User: A phenylalanine sits among leucines and arginines on a strand of my target, a bacterial DUF4224 domain-containing protein. What does that surface want from a nanobody?

Target: MIATQVPDRRKPDAEQVSNSIHWHAMTAEQQLAFYRLQGYGYRLLFVRNLLSGPLAIIAQHAQLATISSAGELDLQPDIRLRA

Starting nanobody: QVQLVESGGGLVQAGGSLRLSCAASGSFLRVLVSGWYRQAPGKERELVAAILSNGKTEYADSVKGRFTISRDNAKNTVYLQMNSLKPEDTAVYYCNFLLVFRRGGDLDVEDYWGKGTPVTVSS

Backbone model:
């Protein structure tokens, strides 16, 4: 009976489970940075594990941003293909 | 709506070279990250090399100095030049793209994997 216990409040559906996995892949610095940004409507889209550490990819509508493994926010990430 | 076309694998003698390629086509805005992973029988898939949108590269220690990742922006193609191949490089190699899409007024990202390209390095 879920109502009679204090269960994990992150009751999963497909997107909720995916976000939980990405959340746990972040460093504490990234989690703190993202937590502050949630109030502005940023969503955690993905965490890519690089050899240098996790890279968190977040977005607010049409604006893409990244949070480095050290928790540094880049609102205009240098995203371009090399020739 | 995204297709990945891989090529370049096969059987090669130790000390030899191979060049893998993987081209992405479809309705996406841009490539955010691309790279190569490999999986040997009975082992977990491991990151071999990655190239970020800003051009920075990363390599697993086991391949540094022997493998080179590169890309062609006009063709949305990532390459892995593999030199001085060793029997321990034997694996199925998977290309990977993290692609950016527009969904209505929002952006989204999706992870795409190739079907895998077998590489066998004989002693």
């Amino acid at each position: 009976m879920i109502a009679t216990q204090v269960p994990d409040r992150r009751k999963p559906d497909a997107e909720q489970v995916s976000n939980s996995i990405h959340w746990h892949a972040m460093t504490a610095e990234q989690q703190l940075a993202f937590y502050r940004l949630q109030g502005y409507g940023y969503r955690l889209l993905f965490v890519r594990n690089l050899l240098s550490g996790p890279l968190a990819i977040i977005a607010q509508h049409a604006q893409l941003a990244t949070i480095s493994s050290a928790g540094e926010l880049d609102l205009q990430p240098d995203i371009r293909l090399r020739a | 709506q995204v297709q990945l076309v891989e090529s370049g694998g096969g059987l090669v003698q130790a000390g030899g070279s191979l060049r893998l390629s993987c081209a992405a086509s479809g309705s996406f805005l841009r490539v955010l990250v691309s790279g190569w992973y490999r999986q040997a029988p009975g082992k977990e898939r491991e990151l071999v090399a990655a190239i970020l949108s800003n051009g920075k590269t990363e390599y697993a220690d086991s391949v540094k100095g022997r493998f080179t990742i590169s890309r062609d922006n006009a063709k949305n193609t990532v390459y892995l030049q593999m030199n001085s191949l060793k029997p321990e490089d034997t694996a199925v190699y998977y290309c990977n793209f993290l692609l950016v899409f527009r969904r209505g007024g929002d952006l989204d990202v999706e992870d795409y994997w190739g079907k895998g390209t077998p590489v066998t390095v004989s002693s």

Reply: All structures and binding effects here are computed, not measured. The starting nanobody, our first reference, has no reliable predicted pose. Numbering runs sequentially along each chain, without an antibody scheme, and mutations are always the binder's.

User: Would L52Y+S53M+L98V be predicted to bind better or worse than the reference?

Reply: Worse. Two mutations enlarge CDR2 side chains and one shortens a CDR3 leucine, but neither design docks convincingly, so contacts cannot explain the result.

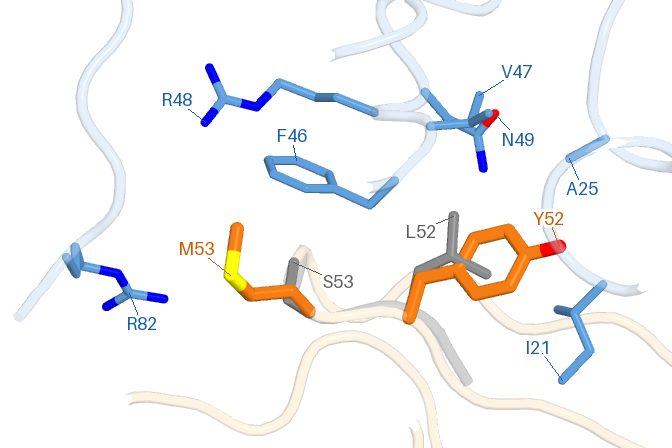
S53M and L52Y near target F46, R48 and N49, with the old binder laid onto the new pose, old side chains gray, new ones orange and target residues blue. Dashes in these pictures mark polar contacts in a single prediction; the text counts only contacts that most of the models share.

User: True or false: E58Q is expected to bind less tightly than the reference.

Reply: True. It removes a negative charge from CDR2, though the pose remains too uncertain to say why that matters.

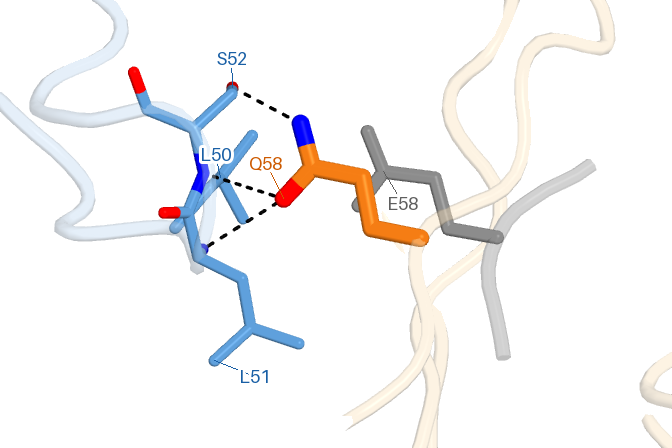
E58Q beside target L50, L51 and S52.

User: Is the predicted effect of N96V+D106Q+D111Y on affinity positive, negative or null?

Reply: Negative. CDR3 loses an asparagine and two acidic residues, again without a trustworthy pose to interpret.

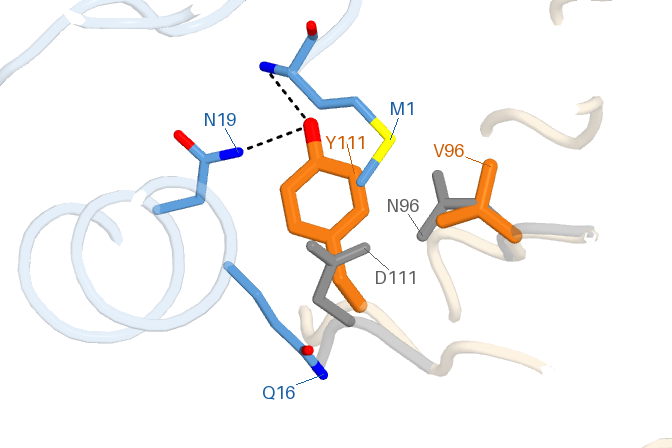
D111Y and N96V with target M1, Q16 and N19, the old binder laid onto the new pose.

User: Claim: S53Y and the reference bind about equally in the predictions. True or false?

Reply: False; it is predicted to bind far better and becomes the reference. A defined pose appears, with this CDR2 tyrosine hydrogen-bonding to target T66 and D74 and packing against T66 and P77. Tyrosine plausibly supplies a reach and packing surface that serine lacks.

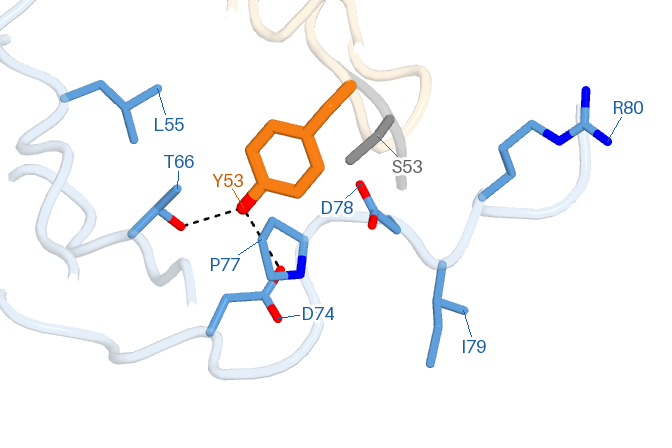
S53Y among target T66, D74 and P77.

User: Would Y53F+D106S+L107D bind better or worse than this new reference?

Reply: Far worse, by prediction, with no dependable pose. Position 53 loses its hydroxyl. In CDR3, the mutations replace D106, which hydrogen-bonds to target H61, and L107, which rests against target A62 and L64. Any of the three could be responsible.

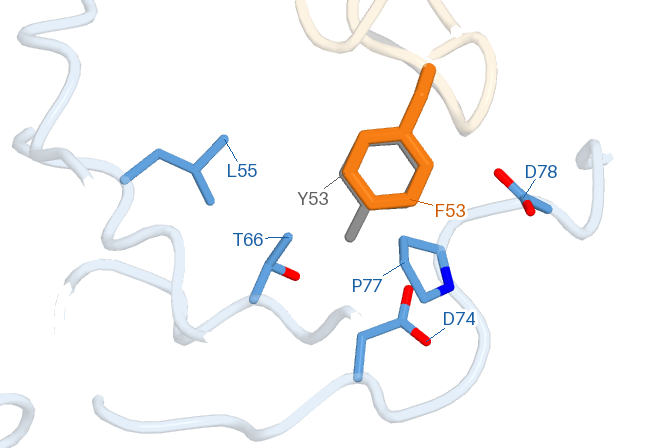
Y53F near target T66, D74 and P77, the variant laid onto the earlier pose.

User: True or false: L98E weakens modelled binding.

Reply: True, and greatly. CDR3's L98 lies against target F46 and R48, while the glutamate variant has no convincing pose. Partly burying a charge beside the phenylalanine probably costs more than the arginine can repay.

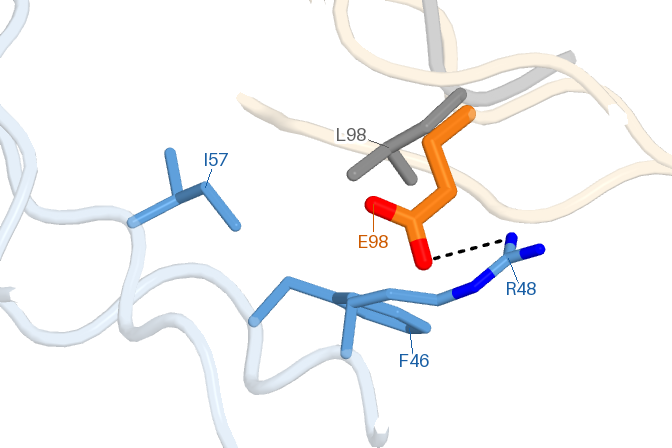
L98E beside target F46, R48 and I57.

User: Is the computed effect of V33I+R102L+D106N positive, negative or null?

Reply: Essentially null, so the reference stays. In CDR1, I33 packs against target R48, which valine only grazes. Position 102 loses a faint contact with target A62, and 106 its hydrogen bond to target H61, while binder L107 gains contacts with target R43 and Q63. Gains and losses may cancel.

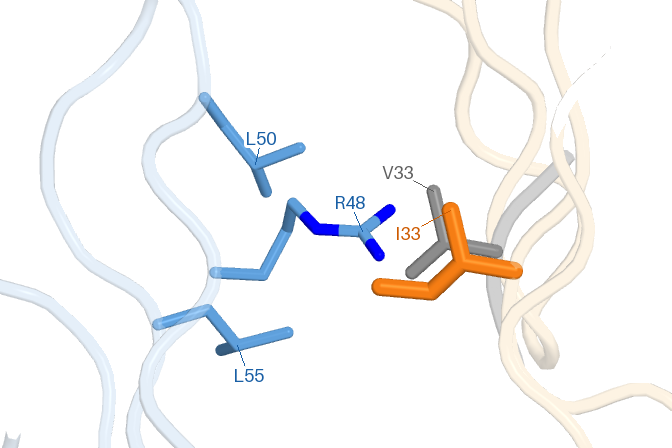
V33I beside target R48, L50 and L55.

User: Claim: L32W leaves predicted binding about equal. True or false?

Reply: False; it comes out worse. This CDR1 tryptophan keeps leucine's contacts with target I57 and L64 and adds T66 and P77. The extra contacts don't explain the decline, although the rigid ring may crowd a patch that binder Y53 already uses.

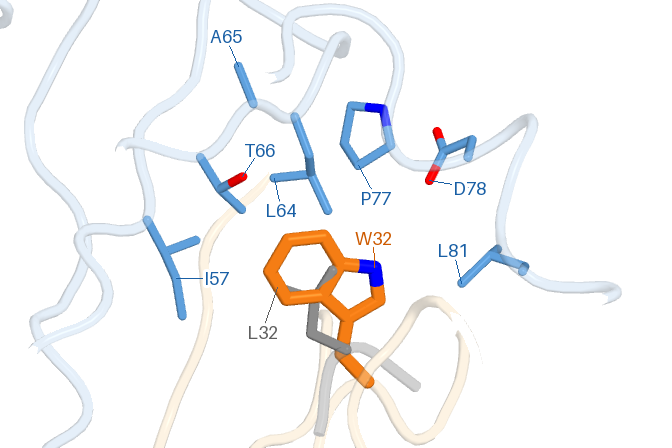
L32W among target I57, L64, T66 and P77.

User: Should we expect R30H to bind better or worse than the reference?

Reply: Neither; about the same. CDR1's R30 forms a salt bridge with target D78, whereas histidine leans on target I79 in a shifted pose. The bridge seems replaceable, and the reference stands.

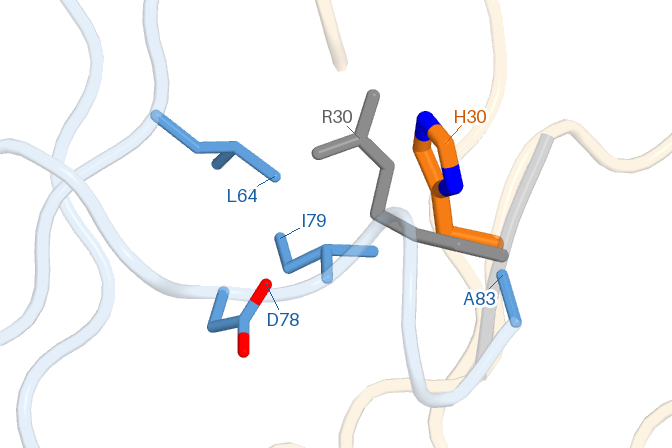
R30H near target D78 and I79.

User: True or false: L107G is predicted to bind less tightly.

Reply: True. L107 packs against target A62 and L64 and shares a backbone hydrogen bond with target H61. Glycine merely brushes target L45, the pose moves, and binder D106 also loses its bond to H61. A hydrophobic side chain probably helps seat this stretch of CDR3.

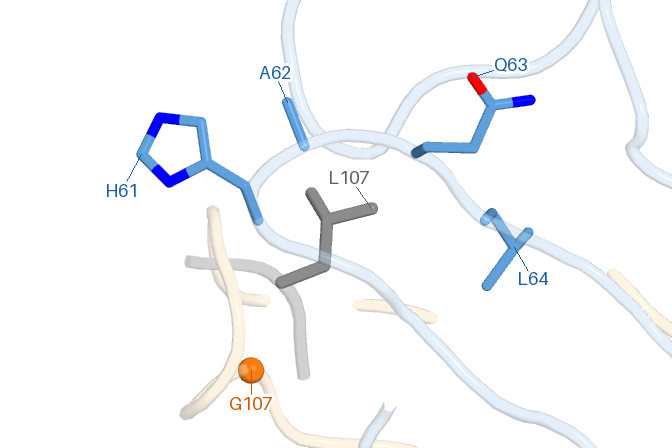
L107G beside target H61, A62 and L64.

User: Is Y53W positive, negative or null for predicted affinity?

Reply: Negative. Tryptophan still covers target T66 and P77 and also reaches L55 and I79, but the hydrogen bonds to T66 and D74 disappear. Broader packing apparently cannot replace them.

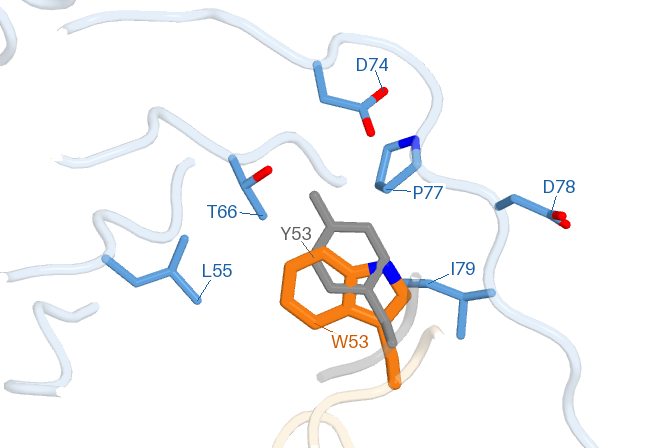
Y53W among target L55, T66, D74, P77 and I79.

User: Claim: L32M matches the reference in computed binding. True or false?

Reply: False; it is predicted to bind better and is carried forward with S53Y. Methionine touches target I57 and L64, as leucine does. The gains lie elsewhere: binder L107 adds a backbone hydrogen bond to target R43 and packing against A59, and binder V109 meets target I57. The flexible, unbranched chain may let CDR3 settle closer.

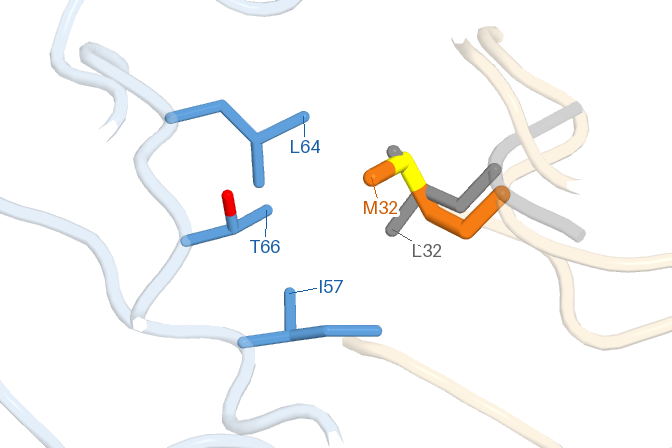
L32M beside target I57, L64 and T66.

User: Would R30S bind better or worse than that updated reference?

Reply: Neither; the prediction is about the same, and the reference holds. Serine trades the salt bridge with target D78 for a hydrogen bond to target R80's backbone. Binder F28 and L29 gain contacts with target R82, while binder L98 and L107 lose some packing. Again, arginine looks optional.

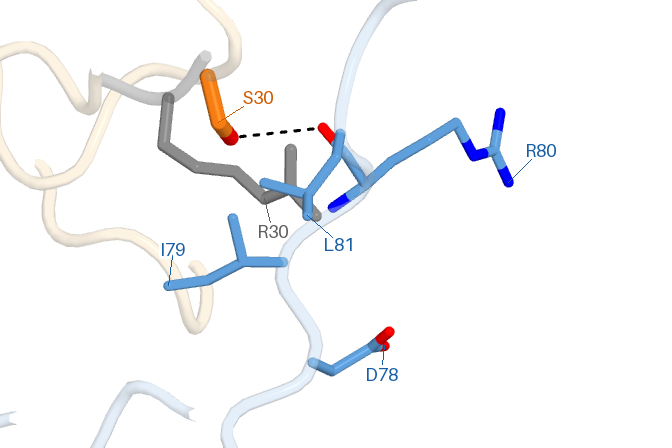
R30S near target D78, R80 and L81.

User: True or false: L52F+E58L+Y59Q loosens predicted binding.

Reply: True, by a wide margin, and no reliable pose remains. In the reference's CDR2, L52 rests on target L50, E58 hydrogen-bonds to target L51's backbone and to S52, and Y59 skims L51. Leucine cannot make glutamate's side-chain bonds, a plausible cause, but the three mutations aren't separated.

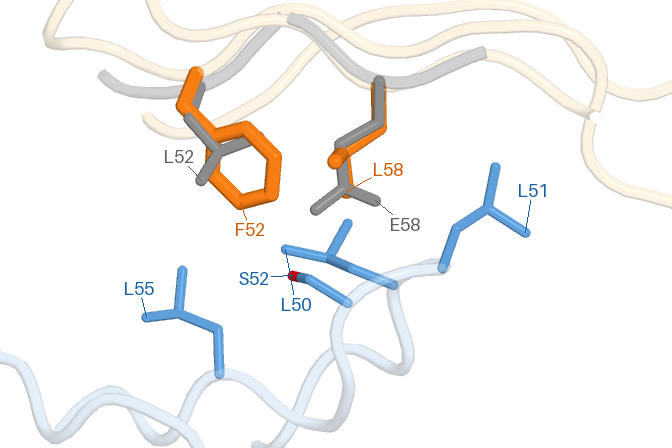
E58L and L52F near target L50, L51 and S52, the variant laid onto the earlier pose.

User: Is the expected effect of R30S+V33I+L107M on affinity positive, negative or null?

Reply: Positive, and all three join the reference. Binder S30 bonds to target R80's backbone in place of the D78 bridge, and I33 turns a glancing contact with target R48 into packing. Binder M107 retains target H61, A62 and L64, gives up R43 and A59, and reaches L81. Binder M32 and Y53 both gain target I79. Since R30S alone changes little, improved hydrophobic fit is a reasonable inference, but no single mutation earns the credit.

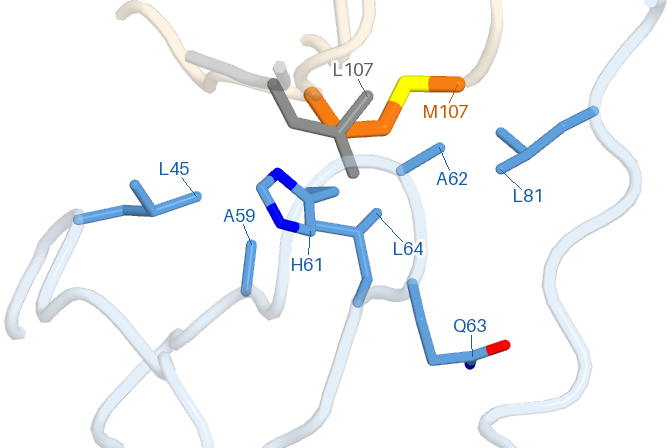
L107M among target H61, A62, L64 and L81.

User: Claim: V100N and this reference have about equal predicted affinity. True or false?

Reply: False; the variant's is lower. Both CDR3 side chains touch target L64, but a polar amide probably suits that leucine less. Binder S30, L47 and V109 also lose contacts with target R80, L50 and I57, respectively.

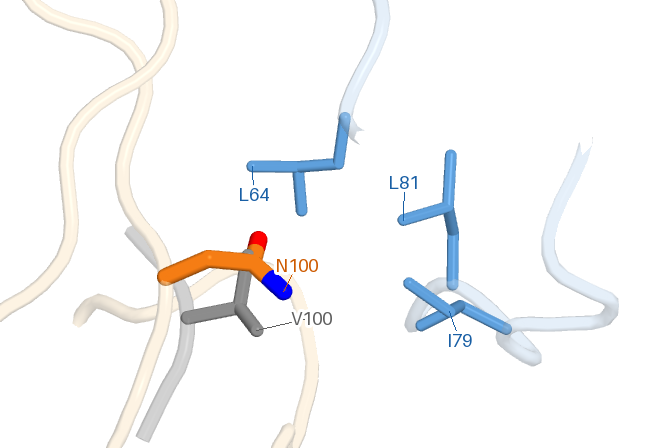
V100N near target L64, I79 and L81.

User: Would Y53D be modelled as binding better or worse?

Reply: Far worse. Aspartate touches target P77, D78 and I79 and bonds to D78's backbone, but forfeits tyrosine's hydrogen bonds to T66 and D74. It is probably too short, and the target's nearby aspartates may repel it.

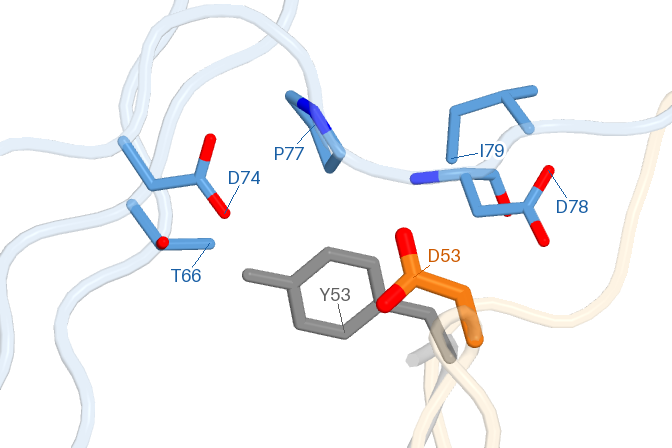
Y53D among target T66, D74, P77 and D78.

User: True or false: Y53V is expected to bind less tightly than the reference.

Reply: True, much less tightly. Of tyrosine's target partners, valine keeps only I79, losing T66, D74 and P77. Because valine is uncharged, lost reach and hydrogen bonding seem sufficient for a large decline.

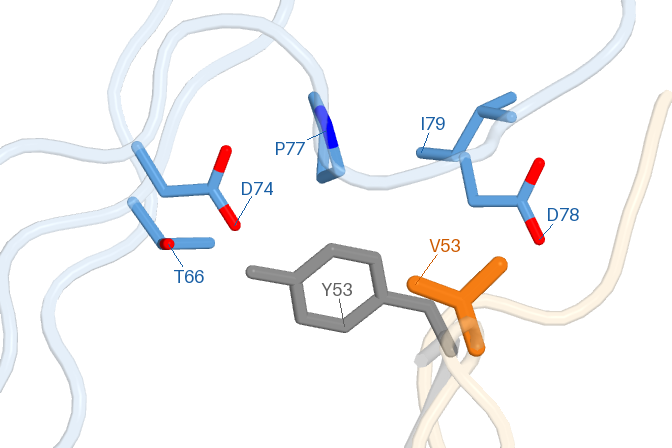
Y53V among target T66, D74, P77 and I79.

User: Which design comes out best overall?

Reply: The one carrying R30S+L32M+V33I+S53Y+L107M. It has a confidently modelled interface and is predicted to bind far better than the start.

Its sequence: QVQLVESGGGLVQAGGSLRLSCAASGSFLSVMISGWYRQAPGKERELVAAILYNGKTEYADSVKGRFTISRDNAKNTVYLQMNSLKPEDTAVYYCNFLLVFRRGGDMDVEDYWGKGTPVTVSS

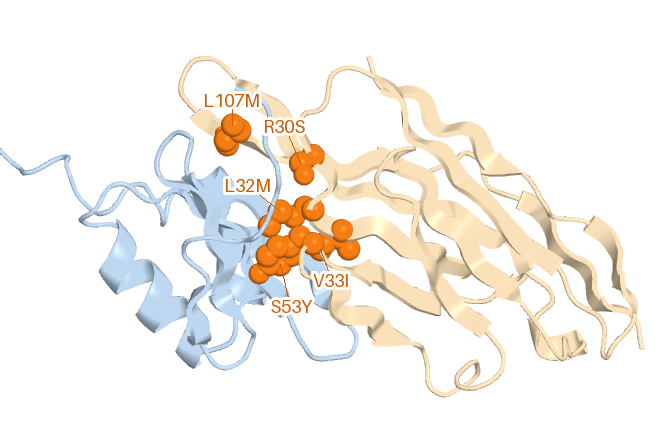
The whole complex, with the target pale blue, the binder pale orange and side chains that differ from the start as orange spheres.

User: So what does this target want from a binder?

Reply: The predictions favor tyrosine at binder position 53, where it packs against target P77 and hydrogen-bonds to T66 and D74. They also favor hydrophobic side chains over the target's strands and adjoining loops: methionine at 32 against target I57 and I79, leucine at 98 against target F46, valine at 100 against target L64, and methionine or leucine at 107 against target A62 and L64.

Polar contacts complete the modelled interface, with binder E58 holding the target's L51–S52 loop, N96 and D111 engaging target R48, and the CDR3 backbone pairing with target H61 and A62. Their individual worth is less certain. Binder position 30 is permissive, accepting arginine, histidine or serine.

The predictions argue against charge at binder position 98, an amide at 100, glycine at 107, tryptophan at 32 or 53, and short side chains at 53.